# Side-chain choices in a minibinder for a mycobacterial SMP-LTD protein

The target, an SMP-LTD domain-containing protein from Mycobacteriaceae: MAVQPQHEYMSYEEFGRRFFEVAVSEERVADAIGGIAGEAFDMGPIAQGPGGLAKVTARVQIKHPVVARTLGEEITFAIRIPLEIDMTLDLRIDRPRFMVFGEINLTATARAAHPLLLVIDVKTPRSSDIAIHVTSSSIRAELLRIVANVDGEIRRFIAHHVAGEINGADAKVIDIGTRIASAWTGV

The starting minibinder, 67 residues long: NNEGMTDEEMEEEAKAARKEAKEKLKELEANLEDDDDEDDEELKKHIDYYKFLLKVAEIVLEKRAAQ

Predicted complex (target, then binder):
Amino acid sequence: MAVQPQHEYMSYEEFGRRFFEVAVSEERVADAIGGIAGEAFDMGPIAQGPGGLAKVTARVQIKHPVVARTLGEEITFAIRIPLEIDMTLDLRIDRPRFMVFGEINLTATARAAHPLLLVIDVKTPRSSDIAIHVTSSSIRAELLRIVANVDGEIRRFIAHHVAGEINGADAKVIDIGTRIASAWTGV
Amino acid sequence: NNEGMTDEEMEEEAKAARKEAKEKLKELEANLEDDDDEDDEELKKHIDYYKFLLKVAEIVLEKRAAQ
Repeated sequence: MAVQPQHEYMSYEEFGRRFFEVAVSEERVADAIGGIAGEAFDMGPIAQGPGGLAKVTARVQIKHPVVARTLGEEITFAIRIPLEIDMTLDLRIDRPRFMVFGEINLTATARAAHPLLLVIDVKTPRSSDIAIHVTSSSIRAELLRIVANVDGEIRRFIAHHVAGEINGADAKVIDIGTRIASAWTGV
Repeated sequence: NNEGMTDEEMEEEAKAARKEAKEKLKELEANLEDDDDEDDEELKKHIDYYKFLLKVAEIVLEKRAAQ
């Protein structure tokens, strides 16, 4: 009867790839950027449209990220961050409100860096990464929103805010060397 | 549906808005010239709104004609 090994061995290269796959899960990426969720922030008032007559204000709420991982030559992530926006356009005698739903679509790549770092490299958000879906009470309000370029201003503001929040997230970098040293101290 | 107005809906609303704004401005500006008006601040707010609406409508219709 042949004796089977207690363990199935693999190459150091395979081990390294599997280590990355375990270490950089969808959950870890979502947790690393999830601190932006639940925060509300205000935009405006900002003058828009002909003669600067329209005053735009908005309250933006960021929802919890949804992360999908793709394995390949690089480990990449598609990150969708849902948004809710309560927007008011003040036109002096009329003040239409808009309930705006949207999402930020980001990409990230897991990277290995010197000396022994694991880095979640999130591509800097642009206004084009923000999709907006507007629910309004009237066709007139839609016309005014479109021509006043209100959507463009909101997308730019959100991209700037989210870029700042993501760049401030400390959990995007893991020092593997330090963690290994800590794990071995319990001998 | 979250995708906004069709091009046809946008053009139809812009035409309606232009017509409304022109009619309202004629009426409002005639009232502003009345010598026995007491306080024109509220009237001027309405005039400013319809001037804005007219400009918005004209921008939309001009862009449509250029395309």

The site centres on a helical stretch of the target that presents nonpolar Ile139, Leu143, Leu144 and Val147 alongside charged Arg140 and Glu142. A strand and loop running from Val134 to Ser138 lead into it. Two other target loops complete the surface, one carrying Gly49, Pro50 and Leu53, the other Leu91 to Asp94. The binder meets this site with an N-terminal loop and two helices.

All structures and binding outcomes here come from computation, and none is measured. Each trial makes a change to the working design, meaning the best-ranked variant so far, and is compared with it.

## The binder's helices against the target helix

Is the interaction likely to be reinforced by Glu20→Pro, where the binder's first helix forms a salt bridge with target Arg140? No, it is predicted to be severely undermined, and Glu20 stays. The variant cannot be placed reliably on the target. Proline removes the charge and lacks the backbone NH that a helix uses for hydrogen bonding, so both the salt bridge and the helix probably suffer.

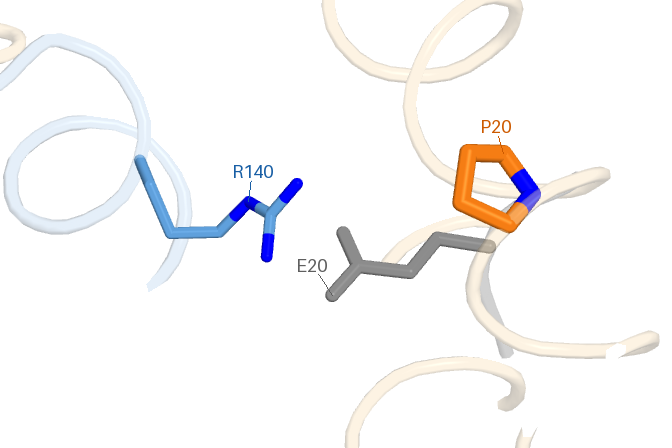
Glu20→Pro near target Arg140, with the variant laid onto the earlier pose, the old side chain in gray, the new one in orange and target residues in blue. The close-ups each come from a single predicted structure, whose polar contacts are dashed; a bond that most other predictions lack is treated as absent in the text.

Val56, in the binder's second helix, rests against target Pro50, Leu143, Leu144 and Val147. What does Val56→Met do to complex formation? It is predicted to be strongly disfavoured, so valine remains. No convincing binding arrangement emerges. Methionine is also nonpolar, which suggests that its length is the difficulty in a space suited to a compact side chain.

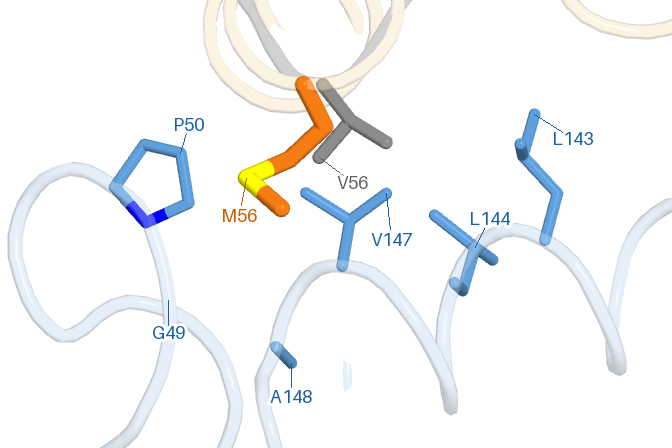
Val56→Met overlaid on the earlier pose, among target Pro50, Leu143, Leu144 and Val147.

Glu3, in the binder's N-terminal loop, has no lasting contact with the target. Is the Glu3→Asn variant going to bind worse? No, it is predicted to bind better, and it becomes the working design. Asn3 grazes target Val134, Ser136 and Glu142, while binder Met10 trades target Ile146 for Glu142. A neutral amide may sit more easily near that acidic residue, though such light contacts leave the cause uncertain.

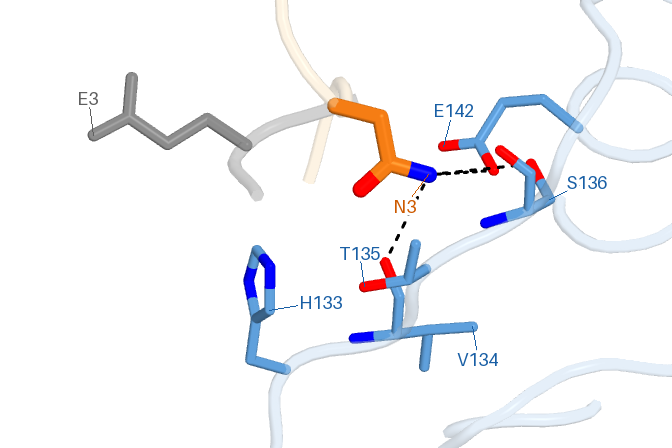
Glu3→Asn near target Val134, Ser136 and Glu142, with the old binder laid onto the new pose.

Ala17, in the binder's first helix, only brushes target Arg140 and Leu143. Is Ala17→Glu likely to strengthen the interaction? No, it is likely to weaken it greatly, and the change is dropped. The modelled complex is too uncertain to show a salt bridge to the arginine. One possible cost is taking water away from a carboxylate beside the target's leucine.

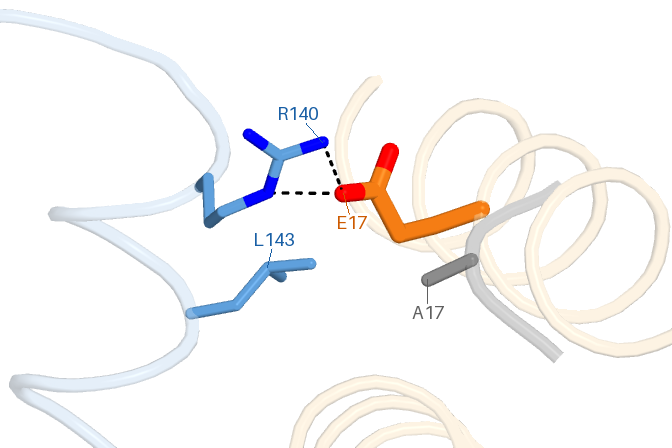
Ala17→Glu beside target Arg140 and Leu143.

How does complex formation respond to Ala17→Gln, which puts an uncharged amide in place of the same lightly touching alanine? It is predicted to be heavily disfavoured, and the working design is unchanged. Again the binder finds no dependable placement. Negative charge alone cannot explain both results, so a long side chain with a polar tip seems a poor match here.

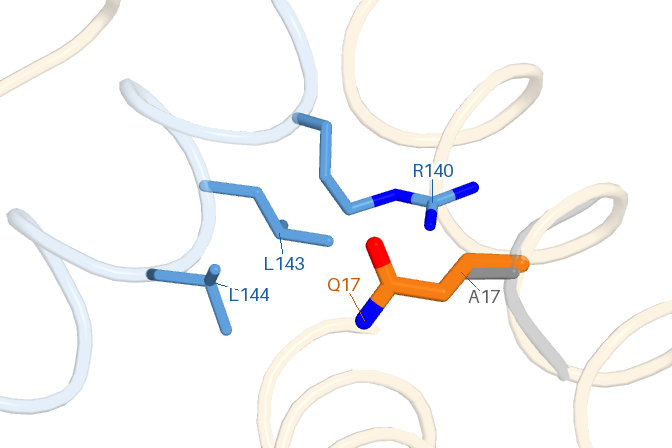
Ala17→Gln superposed on the earlier pose, with target Arg140, Leu143 and Leu144.

## The target's loops and neighbouring strand

Asp48, in the binder's second helix, forms a salt bridge with target Arg92. Will the Asp48→Thr variant bind worse? Yes, weaker binding is predicted, so Asp48 is kept. The new contacts cannot be read with confidence. Threonine has no charge to offer the arginine, and its branched side chain is not ideal in a helix; the lost ion pair is the simplest explanation.

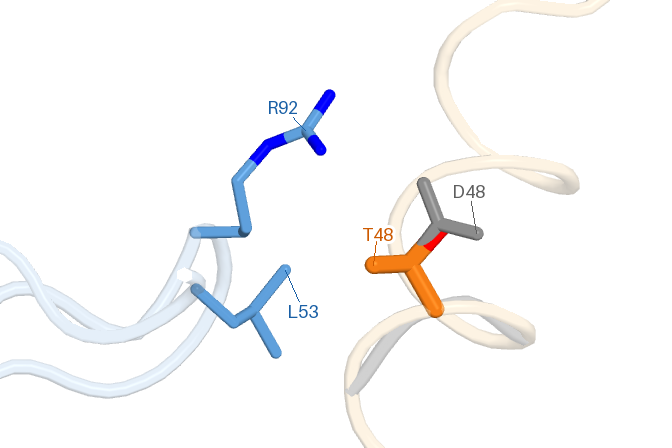
Asp48→Thr with target Leu53 and Arg92.

Is the interaction likely to be reinforced by Asn3→Gln, which lengthens the binder residue skimming target Val134, Ser136 and Glu142? No, it is likely left much as it is, and Asn3 stays. Gln3 makes a hydrogen bond to the backbone of target Val134. At the edge of an interface, such a bond may do little more than replace one to water.

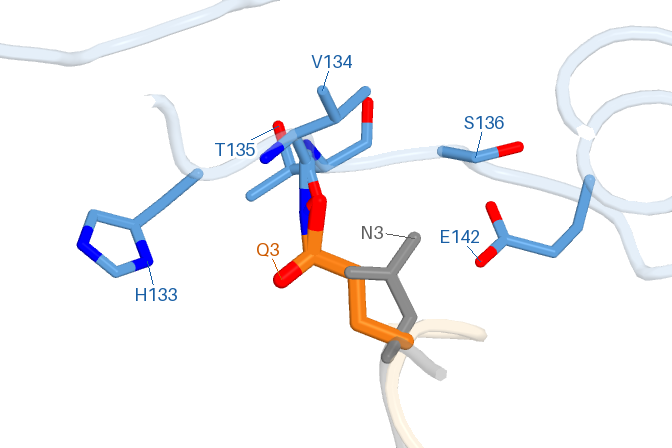
Asn3→Gln alongside target Val134, Ser136 and Glu142.

Phe52, in the binder's second helix, spans target Gly49, Pro50, Leu53, Ala54, Leu91 and Leu144. What effect does Phe52→Met have on complex formation? The prediction is unfavourable, and the change is set aside. Met52 reaches only target Pro50, Leu53 and Leu91. Holding a flexible chain in place carries an entropic cost, which this smaller patch may fail to repay.

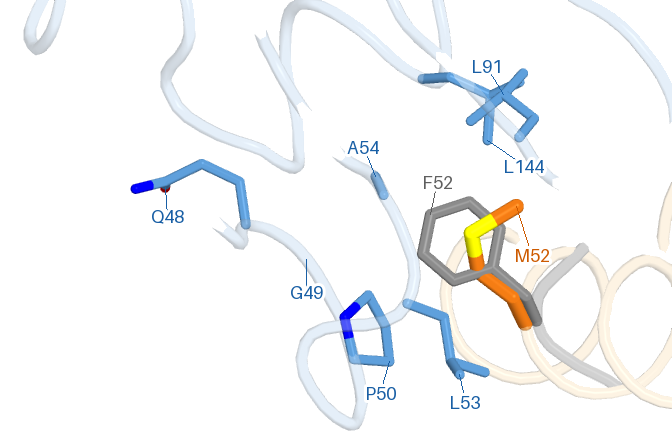
Phe52→Met among target Gly49, Pro50, Leu53, Ala54, Leu91 and Leu144.

Lys45, in the same binder helix, makes only glancing contact with target Ile93. Is the Lys45→Tyr variant going to bind worse? Yes, it is expected to, and lysine remains. With no trustworthy model of this complex, the contacts offer no explanation. A nearby nonpolar residue is evidently no guarantee that an added ring will help.

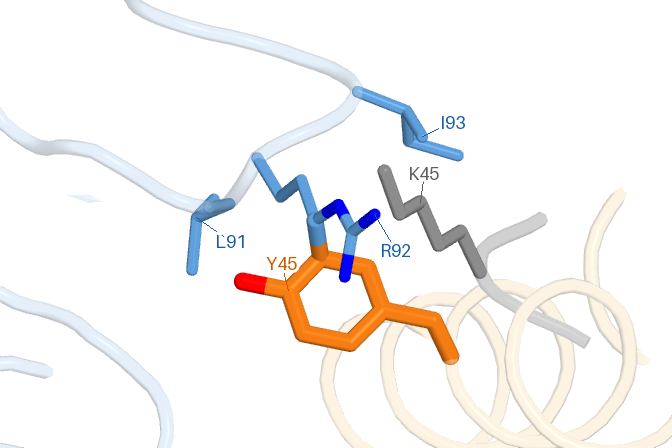
Lys45→Tyr next to target Leu91, Arg92 and Ile93.

## The nonpolar face and its borders

Binder Ala17 still lies just within reach of target Arg140 and Leu143. Is Ala17→Met likely to reinforce the interaction? Yes, a stronger interaction is predicted, and Met17 joins the working design. It lies against target Arg140, and binder Tyr49 gains a hydrogen bond to target Asp94, while binder Met10 and Val56 lose touch with target Glu142 and Pro50, respectively.

Methionine is about as long as glutamate or glutamine, so lack of room is unlikely to explain their results. Its nonpolar end probably suits the hydrocarbon stem of the arginine and the adjacent leucine better.

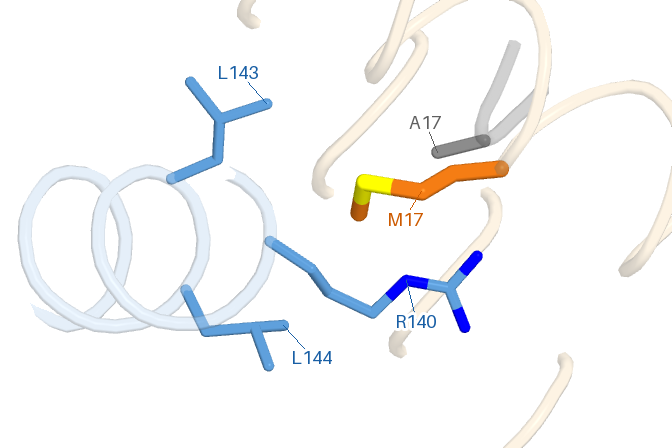
Ala17→Met with target Arg140, Leu143 and Leu144.

What happens to complex formation with Phe52→Val, which removes the binder ring touching target Gly49, Pro50, Leu53, Ala54, Leu91 and Leu144? It is predicted to be roughly unaffected, and valine is not adopted. Val52 contacts only target Leu53. Binder Val56 regains target Pro50, and binder Tyr49 loses its hydrogen bond to target Asp94.

Valine touches less than methionine does here, yet shows no clear penalty, so coverage alone does not explain the results. Its rigidity may help, or the presence of binder Met17 may make the ring easier to spare.

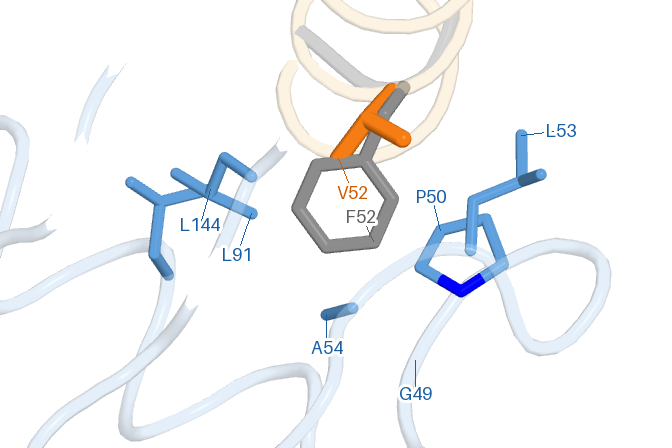
Phe52→Val facing target Pro50, Leu53, Leu91 and Leu144.

Met5, in the binder's N-terminal loop, leans on target Ile139 and Glu142. Will the Met5→Tyr variant bind worse? No, its predicted binding is better, and Tyr5 is carried forward. It keeps both partners and adds target Ser138. Binder Asn3 also gains a hydrogen bond to the backbone of target Ser136, and binder Met10 meets target Ile139. The broad ring may settle the whole loop against the start of the target helix.

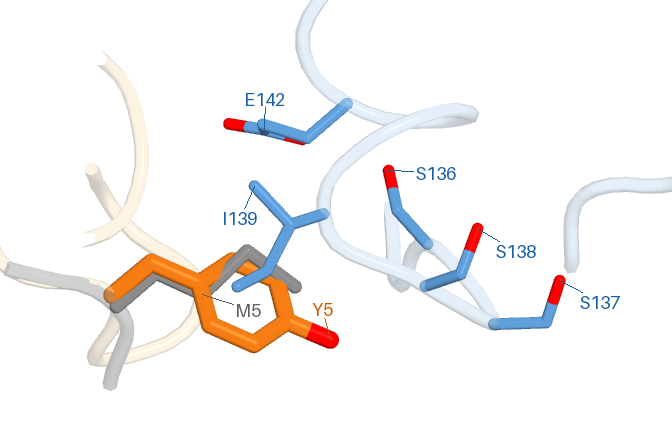
Met5→Tyr beside target Ser138, Ile139 and Glu142.

Binder Val56 now sits against target Leu144 and Val147. Is the interaction likely to be strengthened by Val56→Leu? No, it is likely undermined, and valine stays. Leu56 keeps those contacts and adds target Leu143, while binder Asn3 and Met10 both come to rest on target Glu142. The added contacts do not translate into a gain, perhaps because even one extra carbon alters how the helix seats.

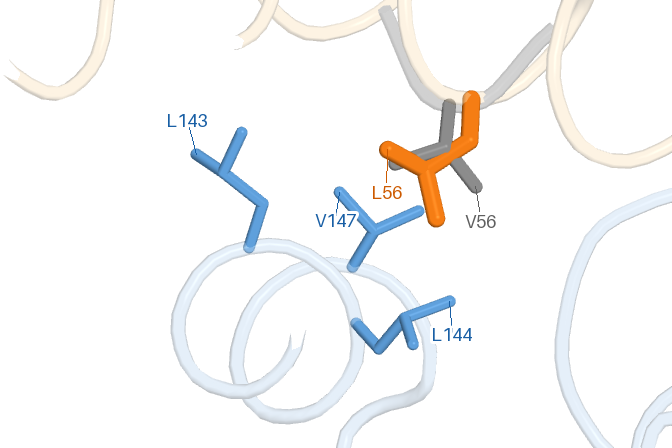
Val56→Leu against target Leu143, Leu144 and Val147.

How is complex formation affected by Phe52→Tyr, which adds a hydroxyl to the binder ring lying among target Gly49, Pro50, Leu53, Ala54, Leu91 and Leu144? It is predicted to be favoured, and Tyr52 enters the working design. Tyrosine touches the same residues and shows no new hydrogen bond, so the contacts do not account for the gain. Possibly the hydroxyl suits a ring edge that is partly exposed to water.

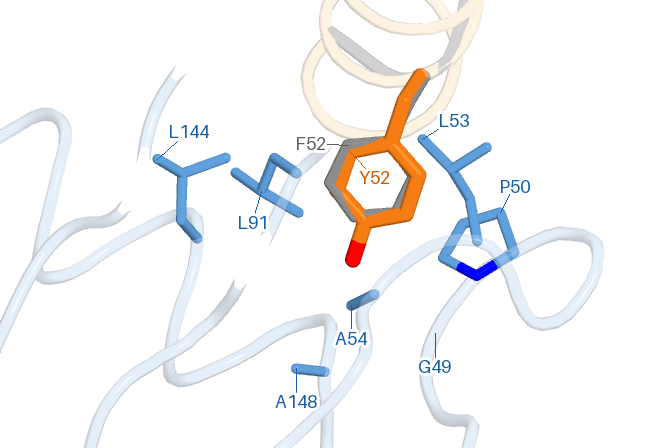
Phe52→Tyr amid target Gly49, Pro50, Leu53, Ala54, Leu91 and Leu144.

## The binder's N-terminal loop and second helix

Binder Asn3 now rests on target Ser136 and forms hydrogen bonds with target Glu142 and the backbone of target Val134 and Ser136. Is the Asn3→Glu variant, which restores the starting residue, going to bind worse? No, it is predicted to bind about equally, and Asn3 is retained.

Glu3 merely grazes target His133, and binder Met10 loses target Ile139. The earlier advantage of asparagine thus seems to depend on its surroundings. With binder Tyr5, Met17 and Tyr52 in place, its hydrogen bonds may be dispensable.

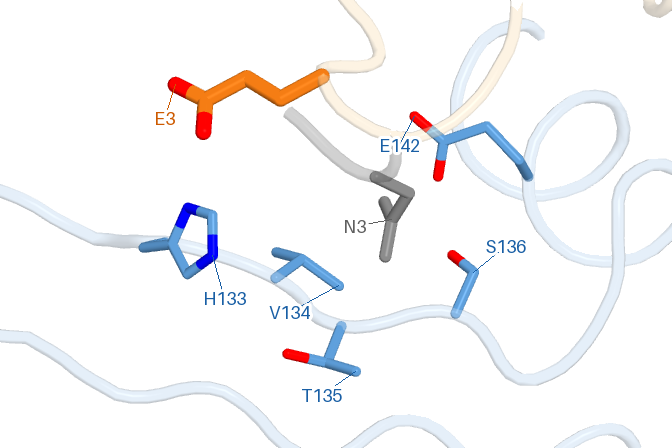
Asn3→Glu near target His133, Val134, Ser136 and Glu142.

With Tyr52 now a helical turn away, is Val56→Met likely to reinforce the interaction where the binder meets target Leu144 and Val147? No, a large loss is predicted once more, and the change is rejected. Met56 keeps both partners and extends to target Pro50 and Ala148, while binder Met10 shifts from target Ile139 to Glu142. That distant shift hints that the longer chain is accommodated by nudging the binder out of position.

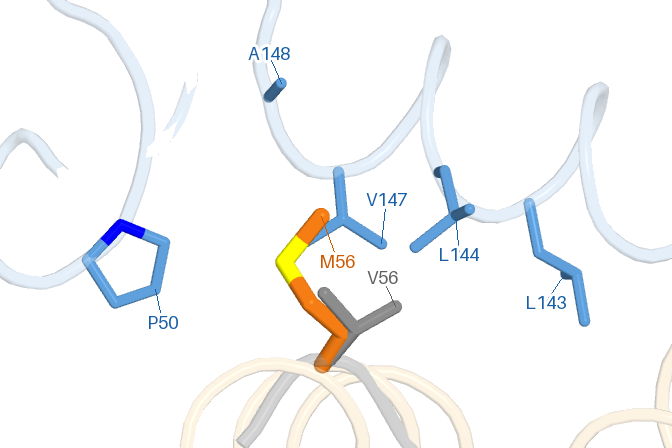
Val56→Met with target Pro50, Leu144, Val147 and Ala148.

His46, in the binder's second helix, lies against target Ile93. What does His46→Arg mean for complex formation? It is predicted to leave it essentially unaffected, so histidine stays. Arg46 touches the same isoleucine, suggesting that either a ring or a long stem can supply this contact.

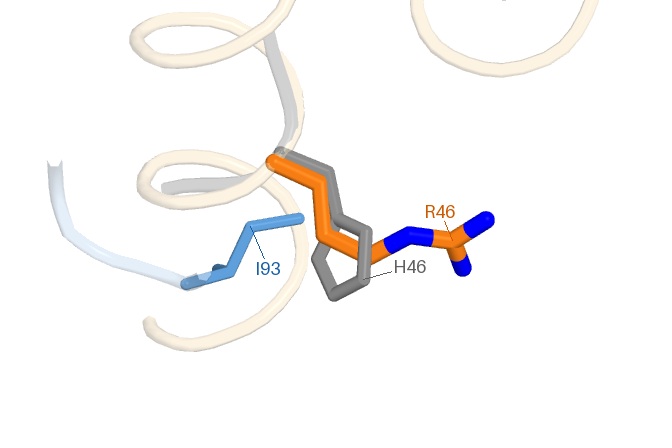
His46→Arg beside target Ile93.

Will binding be worse with Val56→Tyr, which puts a ring where the binder's valine contacts target Leu144 and Val147? Yes, it is predicted to be far worse, and Val56 remains. Tyr56 adds target Pro50 and Ala148 to those partners, and binder Asn3 and Met10 press against target Glu142. As with leucine and methionine, the larger side chain touches more but probably prevents the two proteins from fitting together as well.

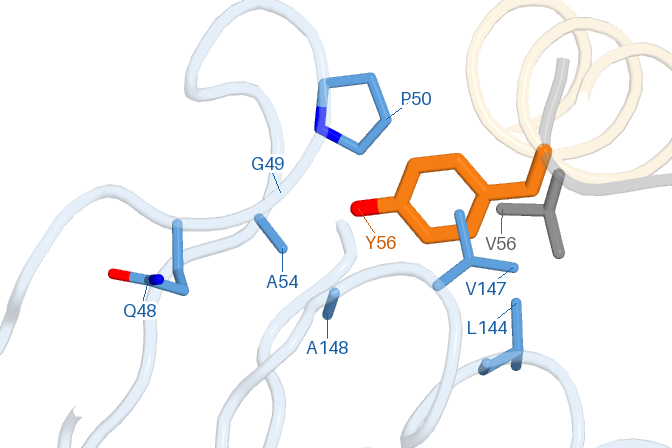
Val56→Tyr among target Pro50, Leu144, Val147 and Ala148.

## The interface as a whole

The best design carries Glu3→Asn/Met5→Tyr/Ala17→Met/Phe52→Tyr. It ranks far above the start in predicted binding, and its interface is modelled with confidence.

Its sequence: NNNGYTDEEMEEEAKAMRKEAKEKLKELEANLEDDDDEDDEELKKHIDYYKYLLKVAEIVLEKRAAQ

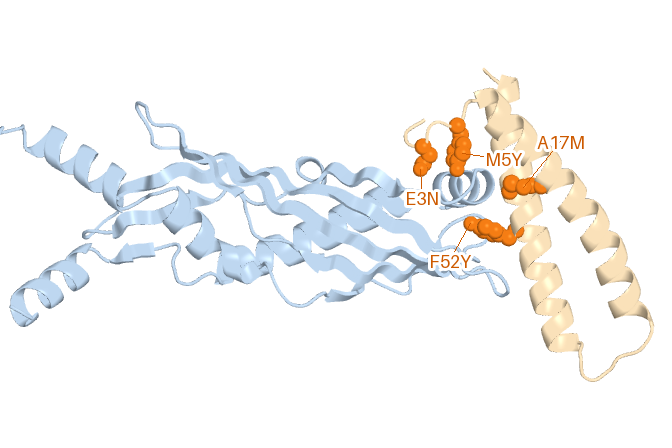
The final complex, with the target in pale blue, the binder in pale orange and the side chains that differ from the start as orange spheres.

At the centre of the site, the predictions favour a compact nonpolar residue at binder position 56, against target Leu144 and Val147. Valine outranks every larger replacement tried. Binder position 52, which reaches the target's Pro50 and Leu91 loops, does best with tyrosine, although valine is tolerated in place of phenylalanine. Binder Tyr49, Ile59 and Val60 extend this nonpolar face, but no trial tests them.

Around the centre, the predictions favour keeping binder Glu20 and Asp48 opposite target Arg140 and Arg92, respectively, though the proline trial cannot separate charge from helix damage. Target Arg140 also pairs with binder Glu13 and is best flanked by nonpolar methionine at binder position 17. In the binder's loop, tyrosine is preferred at position 5, against target Ser138, Ile139 and Glu142. Binder positions 3 and 46 are more forgiving, with asparagine at 3 ahead of glutamate only in the starting context.

The binder choices that the predictions discourage are extra bulk at 56, glutamate or glutamine at 17, proline at 20, threonine for the acid at 48, methionine at 52 and tyrosine at 45. On this surface, the shape and polarity of a side chain are better guides to predicted binding than how many residues it touches.